The target is coenzyme PQQ synthesis protein D (PqqD) from Micrococcus.

Target sequence: MTALRRTHPVAQVLVDDPVCTVVAHVPAGRAVVLQGASEVIWHRLPAAEEPALGASQLAAELAQETGVDVVVLEQQVLDMAADLAEQGLVELL

Starting nanobody, numbered sequentially along the chain: QVQLQESGGGLVQAGGSLRLSCAASGTIRHVLIMGWYRQAPGKERELVASIKVFGGTDYADSVKGRFTISRDNAKNTVYLQMNSLKPEDTAVYYCAVQAFRAPGSGELIDYWGQGTQVTVSS

Predicted starting complex, target first:
Amino acid sequence: MTALRRTHPVAQVLVDDPVCTVVAHVPAGRAVVLQGASEVIWHRLPAAEEPALGASQLAAELAQETGVDVVVLEQQVLDMAADLAEQGLVELL
Amino acid sequence: QVQLQESGGGLVQAGGSLRLSCAASGTIRHVLIMGWYRQAPGKERELVASIKVFGGTDYADSVKGRFTISRDNAKNTVYLQMNSLKPEDTAVYYCAVQAFRAPGSGELIDYWGQGTQVTVSS
């Protein structure tokens, strides 16, 4: 039902120490630091010019890949997507 | 090639404590699971403790209440605090990390350390 993709324009930097991905709307957005689950989910999302990815489909893929319960994964995907959408980094379609 | 390196093993008397650490030689991104496994002579490798990015923490029944796994997310370093050690805890302890191979990838890669010996004398 809910479909997800990154907004545009965003910039990102992969940082090694500490390990994270820093993302911001260009040119004036506040930087958001992504670590752990949010970083993993972010890098699985399509870019703004690509077809959006269903949240249930992403959860199913992660469940297949990781062995984690799909119900748990879907809730985490939706929670993370909502947080990132609130910050202007993700579109909910 | 990233390598995992365990430290903190050694010889300890029953009832004692040890703290194992696991460090990577480089950056591992998109870590899903970090954990400790052990293998005693003549036995199969078994899970001791793990931390999952999506799923929380698990312990083998034989170590619950005595061992504590923790991590430093900033450095992807994992620790195992081992208290109230018993002779049956004697084994080679391995650090393991499972991650996605690359950003956006669904392919998994496993990293294993070389192992550190823990010997608990009676």
């Amino acid at each position: 039902m809910t479909a997800l993709r990154r907004t545009h324009p965003v910039a990102q930097v992969l940082v090694d120490d500490p390990v994270c991905t820093v993302v911001a709307h260009v040119p004036a957005g506040r930087a958001v630091v992504l670590q752990g689950a949010s970083e993993v989910i972010w890098h699985r999302l399509p870019a703004a010019e690509e077809p959006a990815l269903g949240a249930s489909q992403l959860a199913a893929e992660l469940a297949q890949e990781t062995g984690v319960d799909v119900v748990v994964l879907e809730q985490q995907v939706l929670d993370m997507a909502a947080d990132l959408a609130e910050q202007g980094l993700v579109e909910l379609l | 090639q990233v390598q995992l390196q365990e430290s903190g093993g050694g010889l300890v008397q029953a009832g004692g404590s040890l703290r194992l650490s696991c460090a990577a030689s480089g950056t591992i991104r998109h870590v899903l699971i970090m954990g400790w496994y052990r293998q005693a002579p003549g036995k199969e490798r078994e899970l001791v403790a793990s931390i999952k990015v999506f799923g929380g923490t698990d312990y083998a029944d034989s170590v619950k209440g005595r061992f504590t796994i923790s991590r430093d997310n900033a450095k992807n370093t994992v620790y195992l605090q081992m208290n109230s050690l018993k002779p049956e805890d004697t084994a080679v302890y391995y650090c393991a990390v499972q991650a996605f191979r690359a950003p956006g990838s669904g392919e998994l890669i496993d990293y294993w350390g070389q192992g550190t010996q823990v010997t608990v004398s009676s």

Every structure and binding effect here is a computed prediction, and none has been measured.

## Design 1: Position 52

We begin with K52Y in the binder's CDR2, where Lys52 has no steady contact with the target. The variant's predicted affinity sinks below that of the starting design. It has no reliable pose, so contacts cannot tell us why, and we keep the lysine.

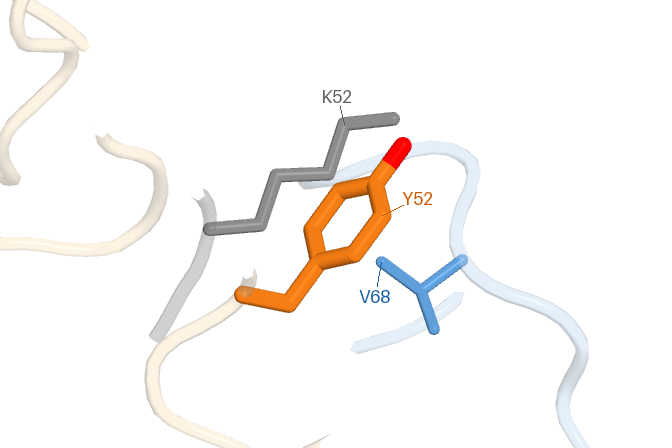
K52Y beside target Val68, with the old side chain in gray, the new one in orange and target residues in blue. Dashes in these pictures mark polar contacts in a single prediction; the discussion ignores those that don't recur across predictions.

## Design 2: Position 54

Next comes F54N. The binder's Phe54, also in CDR2, rests against target Ala37, Val40, Ile41, Val68 and Leu73. This mutation sharply weakens predicted affinity, and no dependable pose emerges. A small, polar asparagine presumably cannot cover that hydrophobic patch as a phenyl ring does. Phe54 stays.

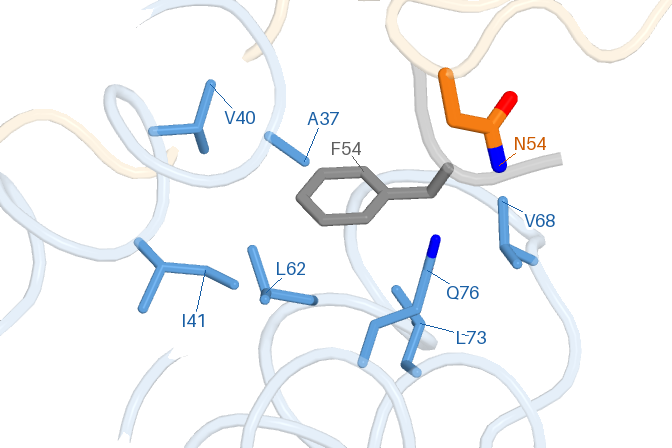
F54N laid onto the earlier pose, among target Ala37, Val40, Ile41, Leu62, Val68, Leu73 and Gln76.

## Design 3: Position 31

V31I enlarges a CDR1 valine that makes no lasting contact with the target. The computed binding call is about unchanged. Isoleucine finds no steady partner either, which probably explains the indifference, and we stay with valine.

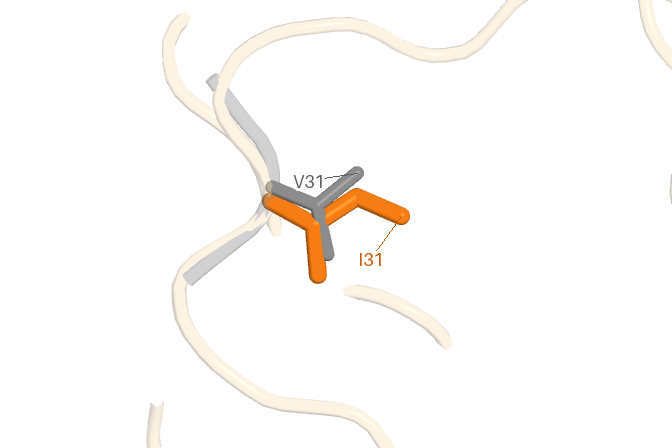
V31I, with no target residue close enough to draw.

## Design 4: Positions 27, 28, 29 and 54

Now we combine T27I, I28A, R29K and F54Y. In CDR1, binder Thr27 leans on target Asp16, and Ile28 grazes target Val19. Binder Arg29 lies against the target's Leu14 and Val19, hydrogen-bonds to its backbone at Val15 and Cys20, and forms salt bridges with its Asp16 and Glu39. Binder Phe54 covers the hydrophobic patch.

Against the target, this variant is predicted to perform far worse than the working design, and its pose is uncertain. Lysine may not reproduce arginine's hydrogen bonds, and tyrosine may bury a hydroxyl, but we cannot separate the causes. We keep none of these mutations.

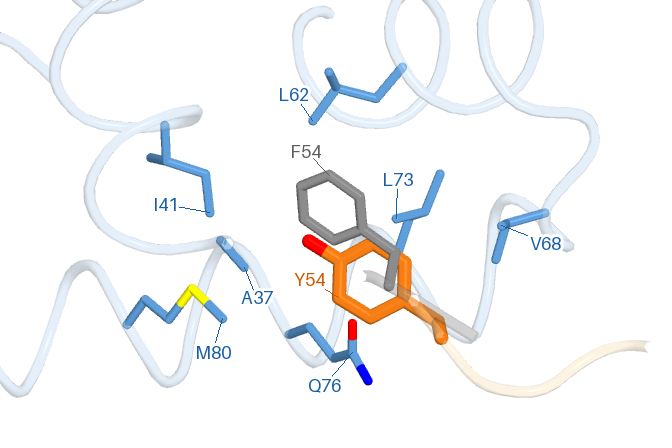
F54Y with target Ala37, Ile41, Leu62, Val68, Leu73, Gln76 and Met80.

## Design 5: Positions 54, 100 and 106

Here F54S joins F100K and G106S in CDR3. Binder Phe54 sits on its patch, Phe100 presses against target Val40, Leu62 and Glu65, and Gly106 brushes target Arg44 and Glu65. Predicted affinity falls far below the working design's, with no trustworthy pose. Losing both aromatic rings plausibly strips away much of the hydrophobic contact, though no single mutation can be blamed. We discard the set.

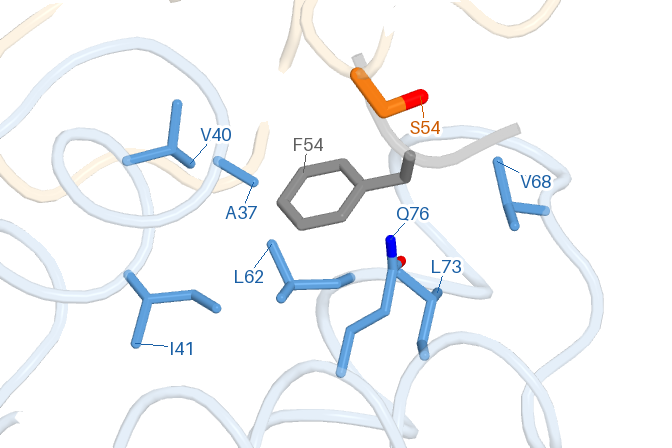
F54S laid onto the earlier pose, near target Ala37, Val40, Ile41, Leu62, Val68, Leu73 and Gln76.

## Design 6: Positions 29, 32 and 99

Take R29Y, L32I and A99V together. Binder Arg29 holds its network around target Asp16 and Glu39, Leu32 touches target Thr66, and Ala99 has no regular partner. The combination greatly weakens predicted affinity and leaves the pose unresolved. Tyrosine cannot form arginine's salt bridges, which is one possible cause among the changes. The working design stands.

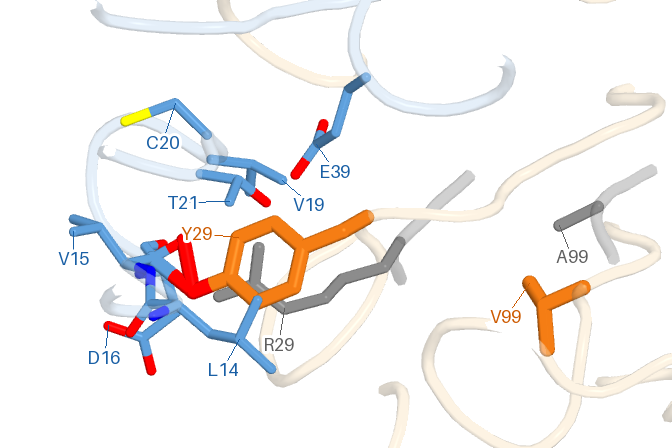
R29Y and A99V, with target Leu14, Val15, Asp16, Val19, Cys20, Thr21 and Glu39.

## Design 7: Position 30

H30N replaces a CDR1 histidine that lies against target Glu39, Val40 and His43, all on one helix. This time the computed binding call is an improvement. Asparagine only skims those same residues, while binder Phe54 gains a hydrogen bond, involving backbone, with target Gln76. Perhaps the smaller side chain lets the binder settle more comfortably. H30N enters the working design.

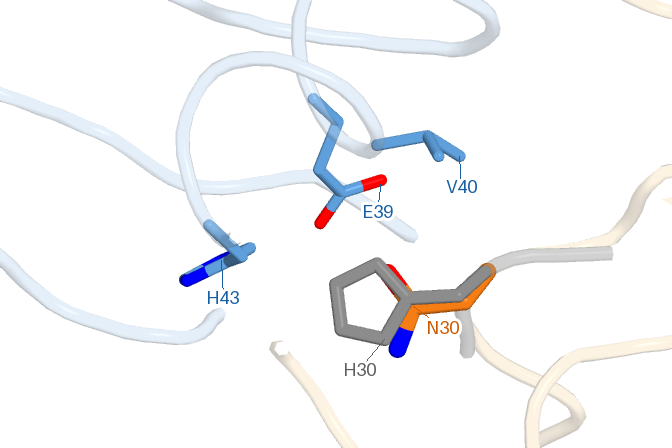
H30N beside target Glu39, Val40 and His43.

## Design 8: Position 52 with Asn30 present

We return to K52Y, with binder Lys52 now just reaching target Val68. The variant is expected to perform worse against the target than the working design. Tyrosine packs against target Thr66 and Val68, and binder Ala74 gains a backbone hydrogen bond with target Val19. However, binder Thr27 loses target Val19, and binder Phe100 loses target Leu62. Fitting the ring here may cost more elsewhere than it earns, so lysine remains.

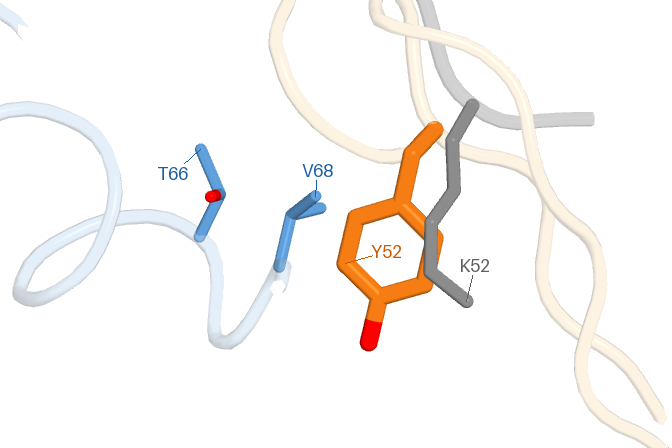
K52Y beside target Thr66 and Val68.

## Design 9: Position 31 with Asn30 present

We also revisit V31I, with binder Val31 now grazing target Val40. Predicted affinity stays roughly level with the working design's. Isoleucine has no steady contact, and the hydrogen bond between binder Phe54 and target Gln76 disappears, which suggests that this bond matters little alone. We retain valine.

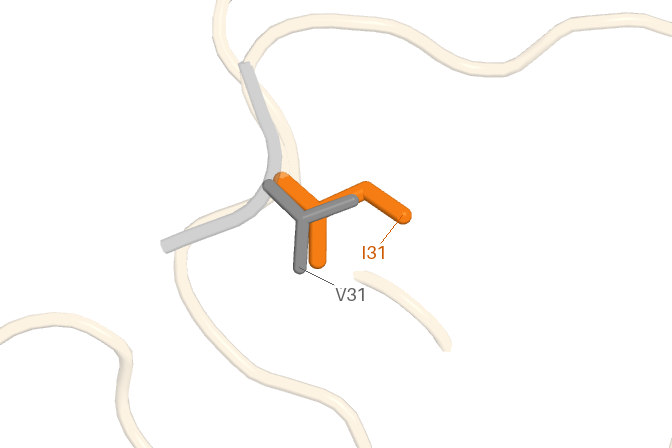
V31I, with no target residue near enough to show.

## Design 10: Positions 31, 32 and 104

Consider V31S, L32G and G104R. Binder Val31 skims target Val40, Leu32 rests on target Val40 and Thr66, and Gly104 lightly touches target His43 and Arg44. Together the mutations severely weaken predicted affinity, and no convincing pose is found. Removing the leucine side chain could cost packing and loosen CDR1, but its effect is not isolated. Nothing carries forward.

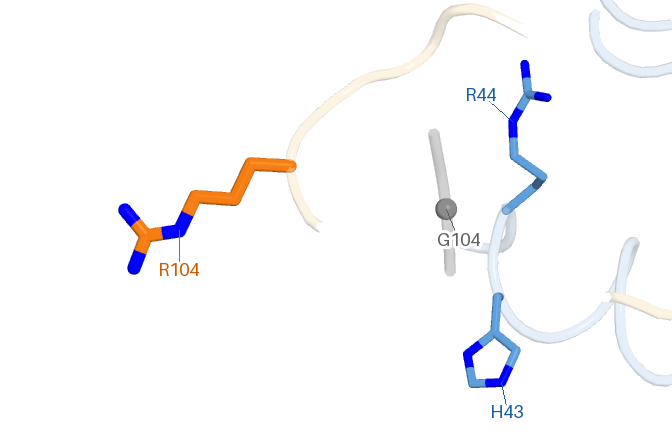
G104R laid onto the earlier pose, near target His43 and Arg44.

## Design 11: Position 29

R29N changes only the binder arginine that bridges target Asp16 and Glu39 and bonds to the neighboring target backbone. The computed call is much weaker binding, without a reliable pose. Asparagine is short and neutral, so the site seems to need arginine's reach, charge and hydrogen-bond donors. That reading also fits the lysine and tyrosine variants. Arg29 stays.

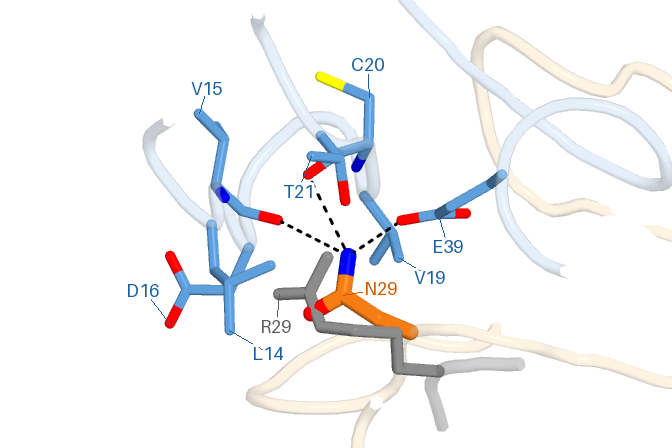
R29N with target Leu14, Val15, Asp16, Val19, Cys20, Thr21 and Glu39.

## Design 12: Positions 28, 103, 104 and 106

Next are I28R, P103L, G104R and G106I. Binder Pro103 sits against target His43. The others make glancing contact: binder Ile28 with target Val19, Gly104 with target His43 and Arg44, and Gly106 with target Arg44 and Glu65. The variant is predicted to perform far worse than the working design, and cannot be placed with confidence. Replacing a proline and two glycines may reshape CDR3, although the cause is unresolved. We drop all four.

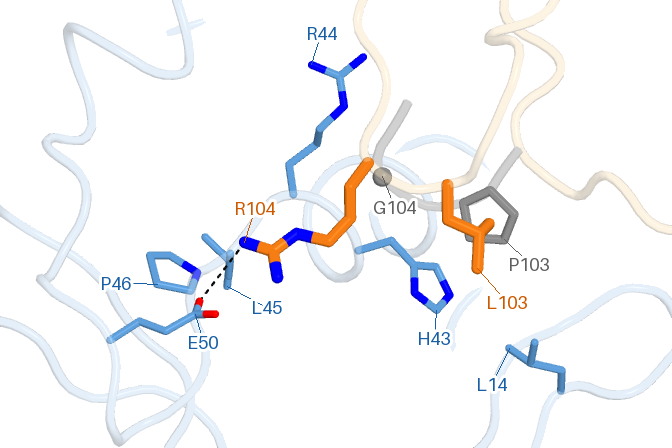
G104R and P103L, with target Leu14, His43, Arg44, Leu45, Pro46 and Glu50.

## Design 13: Positions 31, 52, 98 and 108

Now V31I and K52Y come with Q98K and L108D in CDR3. Binder Val31, Lys52 and Leu108 just brush target Val40, Val68 and Glu65, respectively, while binder Gln98 has no steady contact. Predicted affinity rises above the working design's, and we adopt all four.

Binder Tyr52 now lies against target Val68 and Leu73 and hydrogen-bonds to target Gln76. Binder Lys98 bonds to the backbone of target Glu65. Binder Asp108 touches that glutamate despite their like charges, and Ile31 still only grazes target Val40. Nearby, binder Leu32 moves from target Thr66 to Glu65, and Val53 takes up the contact with target Val40 that Phe54 loses.

Tyrosine alone was unfavorable twice, so its new partners may depend on the accompanying mutations. The credit belongs to the combination.

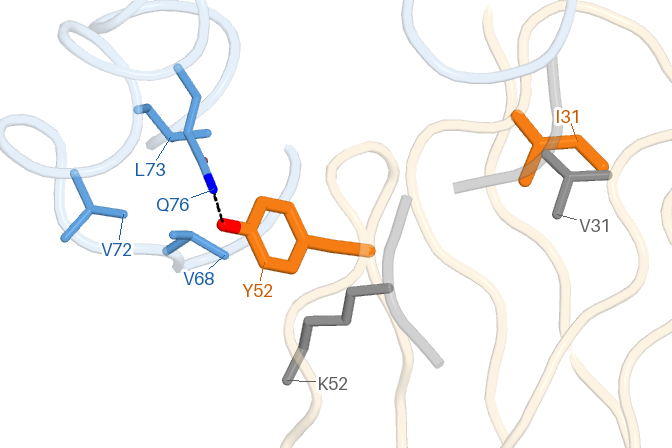
K52Y and V31I, with target Val68, Val72, Leu73 and Gln76.

## Design 14: Position 53

V53I adds one carbon to a CDR2 valine nestled against target Ala37 and Val40. The mutation drastically weakens predicted affinity, and the pose becomes uncertain. The likely reason is a snug fit against the target helix, with no room for a longer branch. We keep Val53.

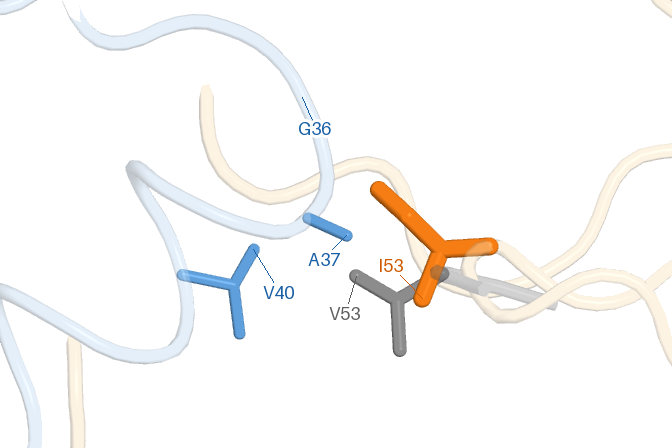
V53I beside target Gly36, Ala37 and Val40.

## Design 15: Position 102

A102G trims a CDR3 alanine with no consistent target contact. Computed binding improves on the working design. Glycine only brushes target His43, but binder Arg29 gains packing against that histidine, as Lys98 does against target Glu65. Binder Ala74 loses its backbone bond with target Val19. A small adjustment of the loop may be responsible, though the contacts give no clear explanation. We carry A102G forward.

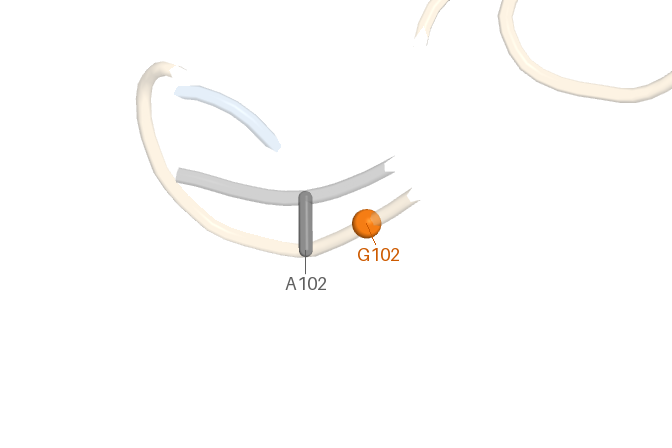
A102G, with no target residue close enough to draw.

## Design 16: Positions 33, 102 and 104

Here we have I33T, G102T and G104K. Binder Ile33 rests on target Thr66, Gly102 skims target His43, and Gly104 shares a backbone hydrogen bond with that histidine. Against the target, the variant is predicted to perform better than the working design, and we take all three.

Binder Thr33 keeps the contact with target Thr66, Thr102 packs against target Leu14 and His43, and Lys104 lies along target Arg44 despite their shared positive charge. Binder Arg29 loses its packing with target His43, and Asn30 its hydrogen bond there. Added CDR3 packing may outweigh these costs, but no mutation is isolated. Evidently, position 102 need not be glycine, and position 104 can tolerate a positive charge here.

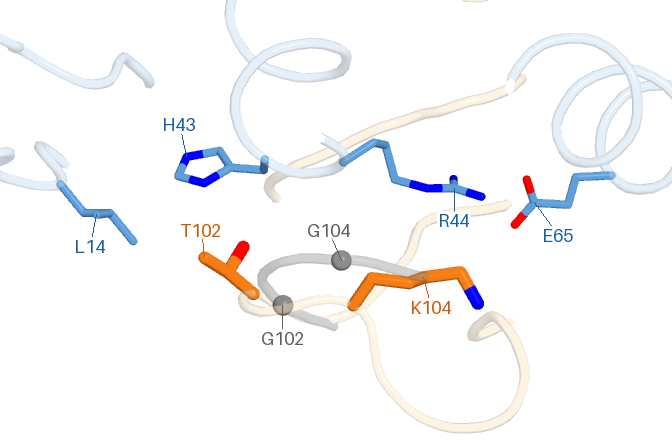
G104K and G102T, with target Leu14, His43, Arg44 and Glu65.

## Design 17: Position 32

L32I swaps a CDR1 leucine, lying against target Glu65, for its isomer. Predicted affinity drops far below the working design's. Isoleucine touches target Thr66 instead, and the pose shifts. Binder Val53 and Phe54 gain contacts, but Arg29, Asn30 and Thr33 lose their packing with target Glu39, His43 and Thr66, respectively. Branching nearer the backbone probably displaces CDR1, so we keep leucine.

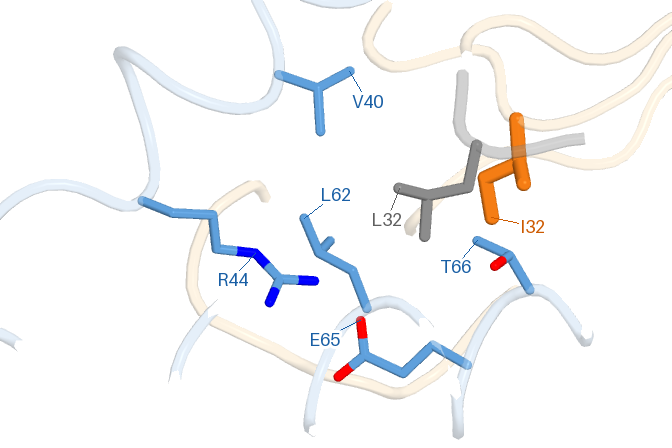
L32I with target Val40, Arg44, Leu62, Glu65 and Thr66.

## What the predictions favor

The best overall is design 16, carrying H30N, V31I, I33T, K52Y, Q98K, A102T, G104K and L108D. Its modelled interface is confident, and it is predicted to bind far better than the start.

Final sequence: QVQLQESGGGLVQAGGSLRLSCAASGTIRNILTMGWYRQAPGKERELVASIYVFGGTDYADSVKGRFTISRDNAKNTVYLQMNSLKPEDTAVYYCAVKAFRTPKSGEDIDYWGQGTQVTVSS

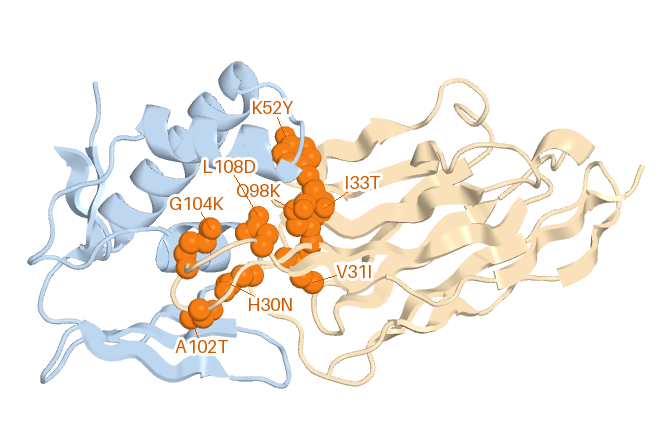
The final complex, with the target pale blue, the binder pale orange and side chains that differ from the start as orange spheres.

The predictions favor two anchors on the binder. Arginine at 29 reaches target Asp16, Glu39 and the backbone of Val15 and Cys20. Phenylalanine at 54 covers a largely hydrophobic helical surface, finally comprising target Ala37, Ile41, Leu73, Gln76, Val77 and Met80. Beside these, they favor precise shapes: binder Val53 against target Ala37 and Val40, binder Leu32 against target Glu65, and the smaller Asn30 by target His43.

Binder Phe100 adds aromatic packing on target Val40, His43 and Arg44, though it is never changed alone. Binder Thr33, Tyr52, Lys98, Thr102, Lys104 and Asp108 are supported only in combination, so the like-charge pairings are no recipe to copy.

For this target, the predictions argue against giving up either anchor, introducing tyrosine at binder position 52 by itself, or treating isoleucine as a safe substitute at binder positions 32 and 53.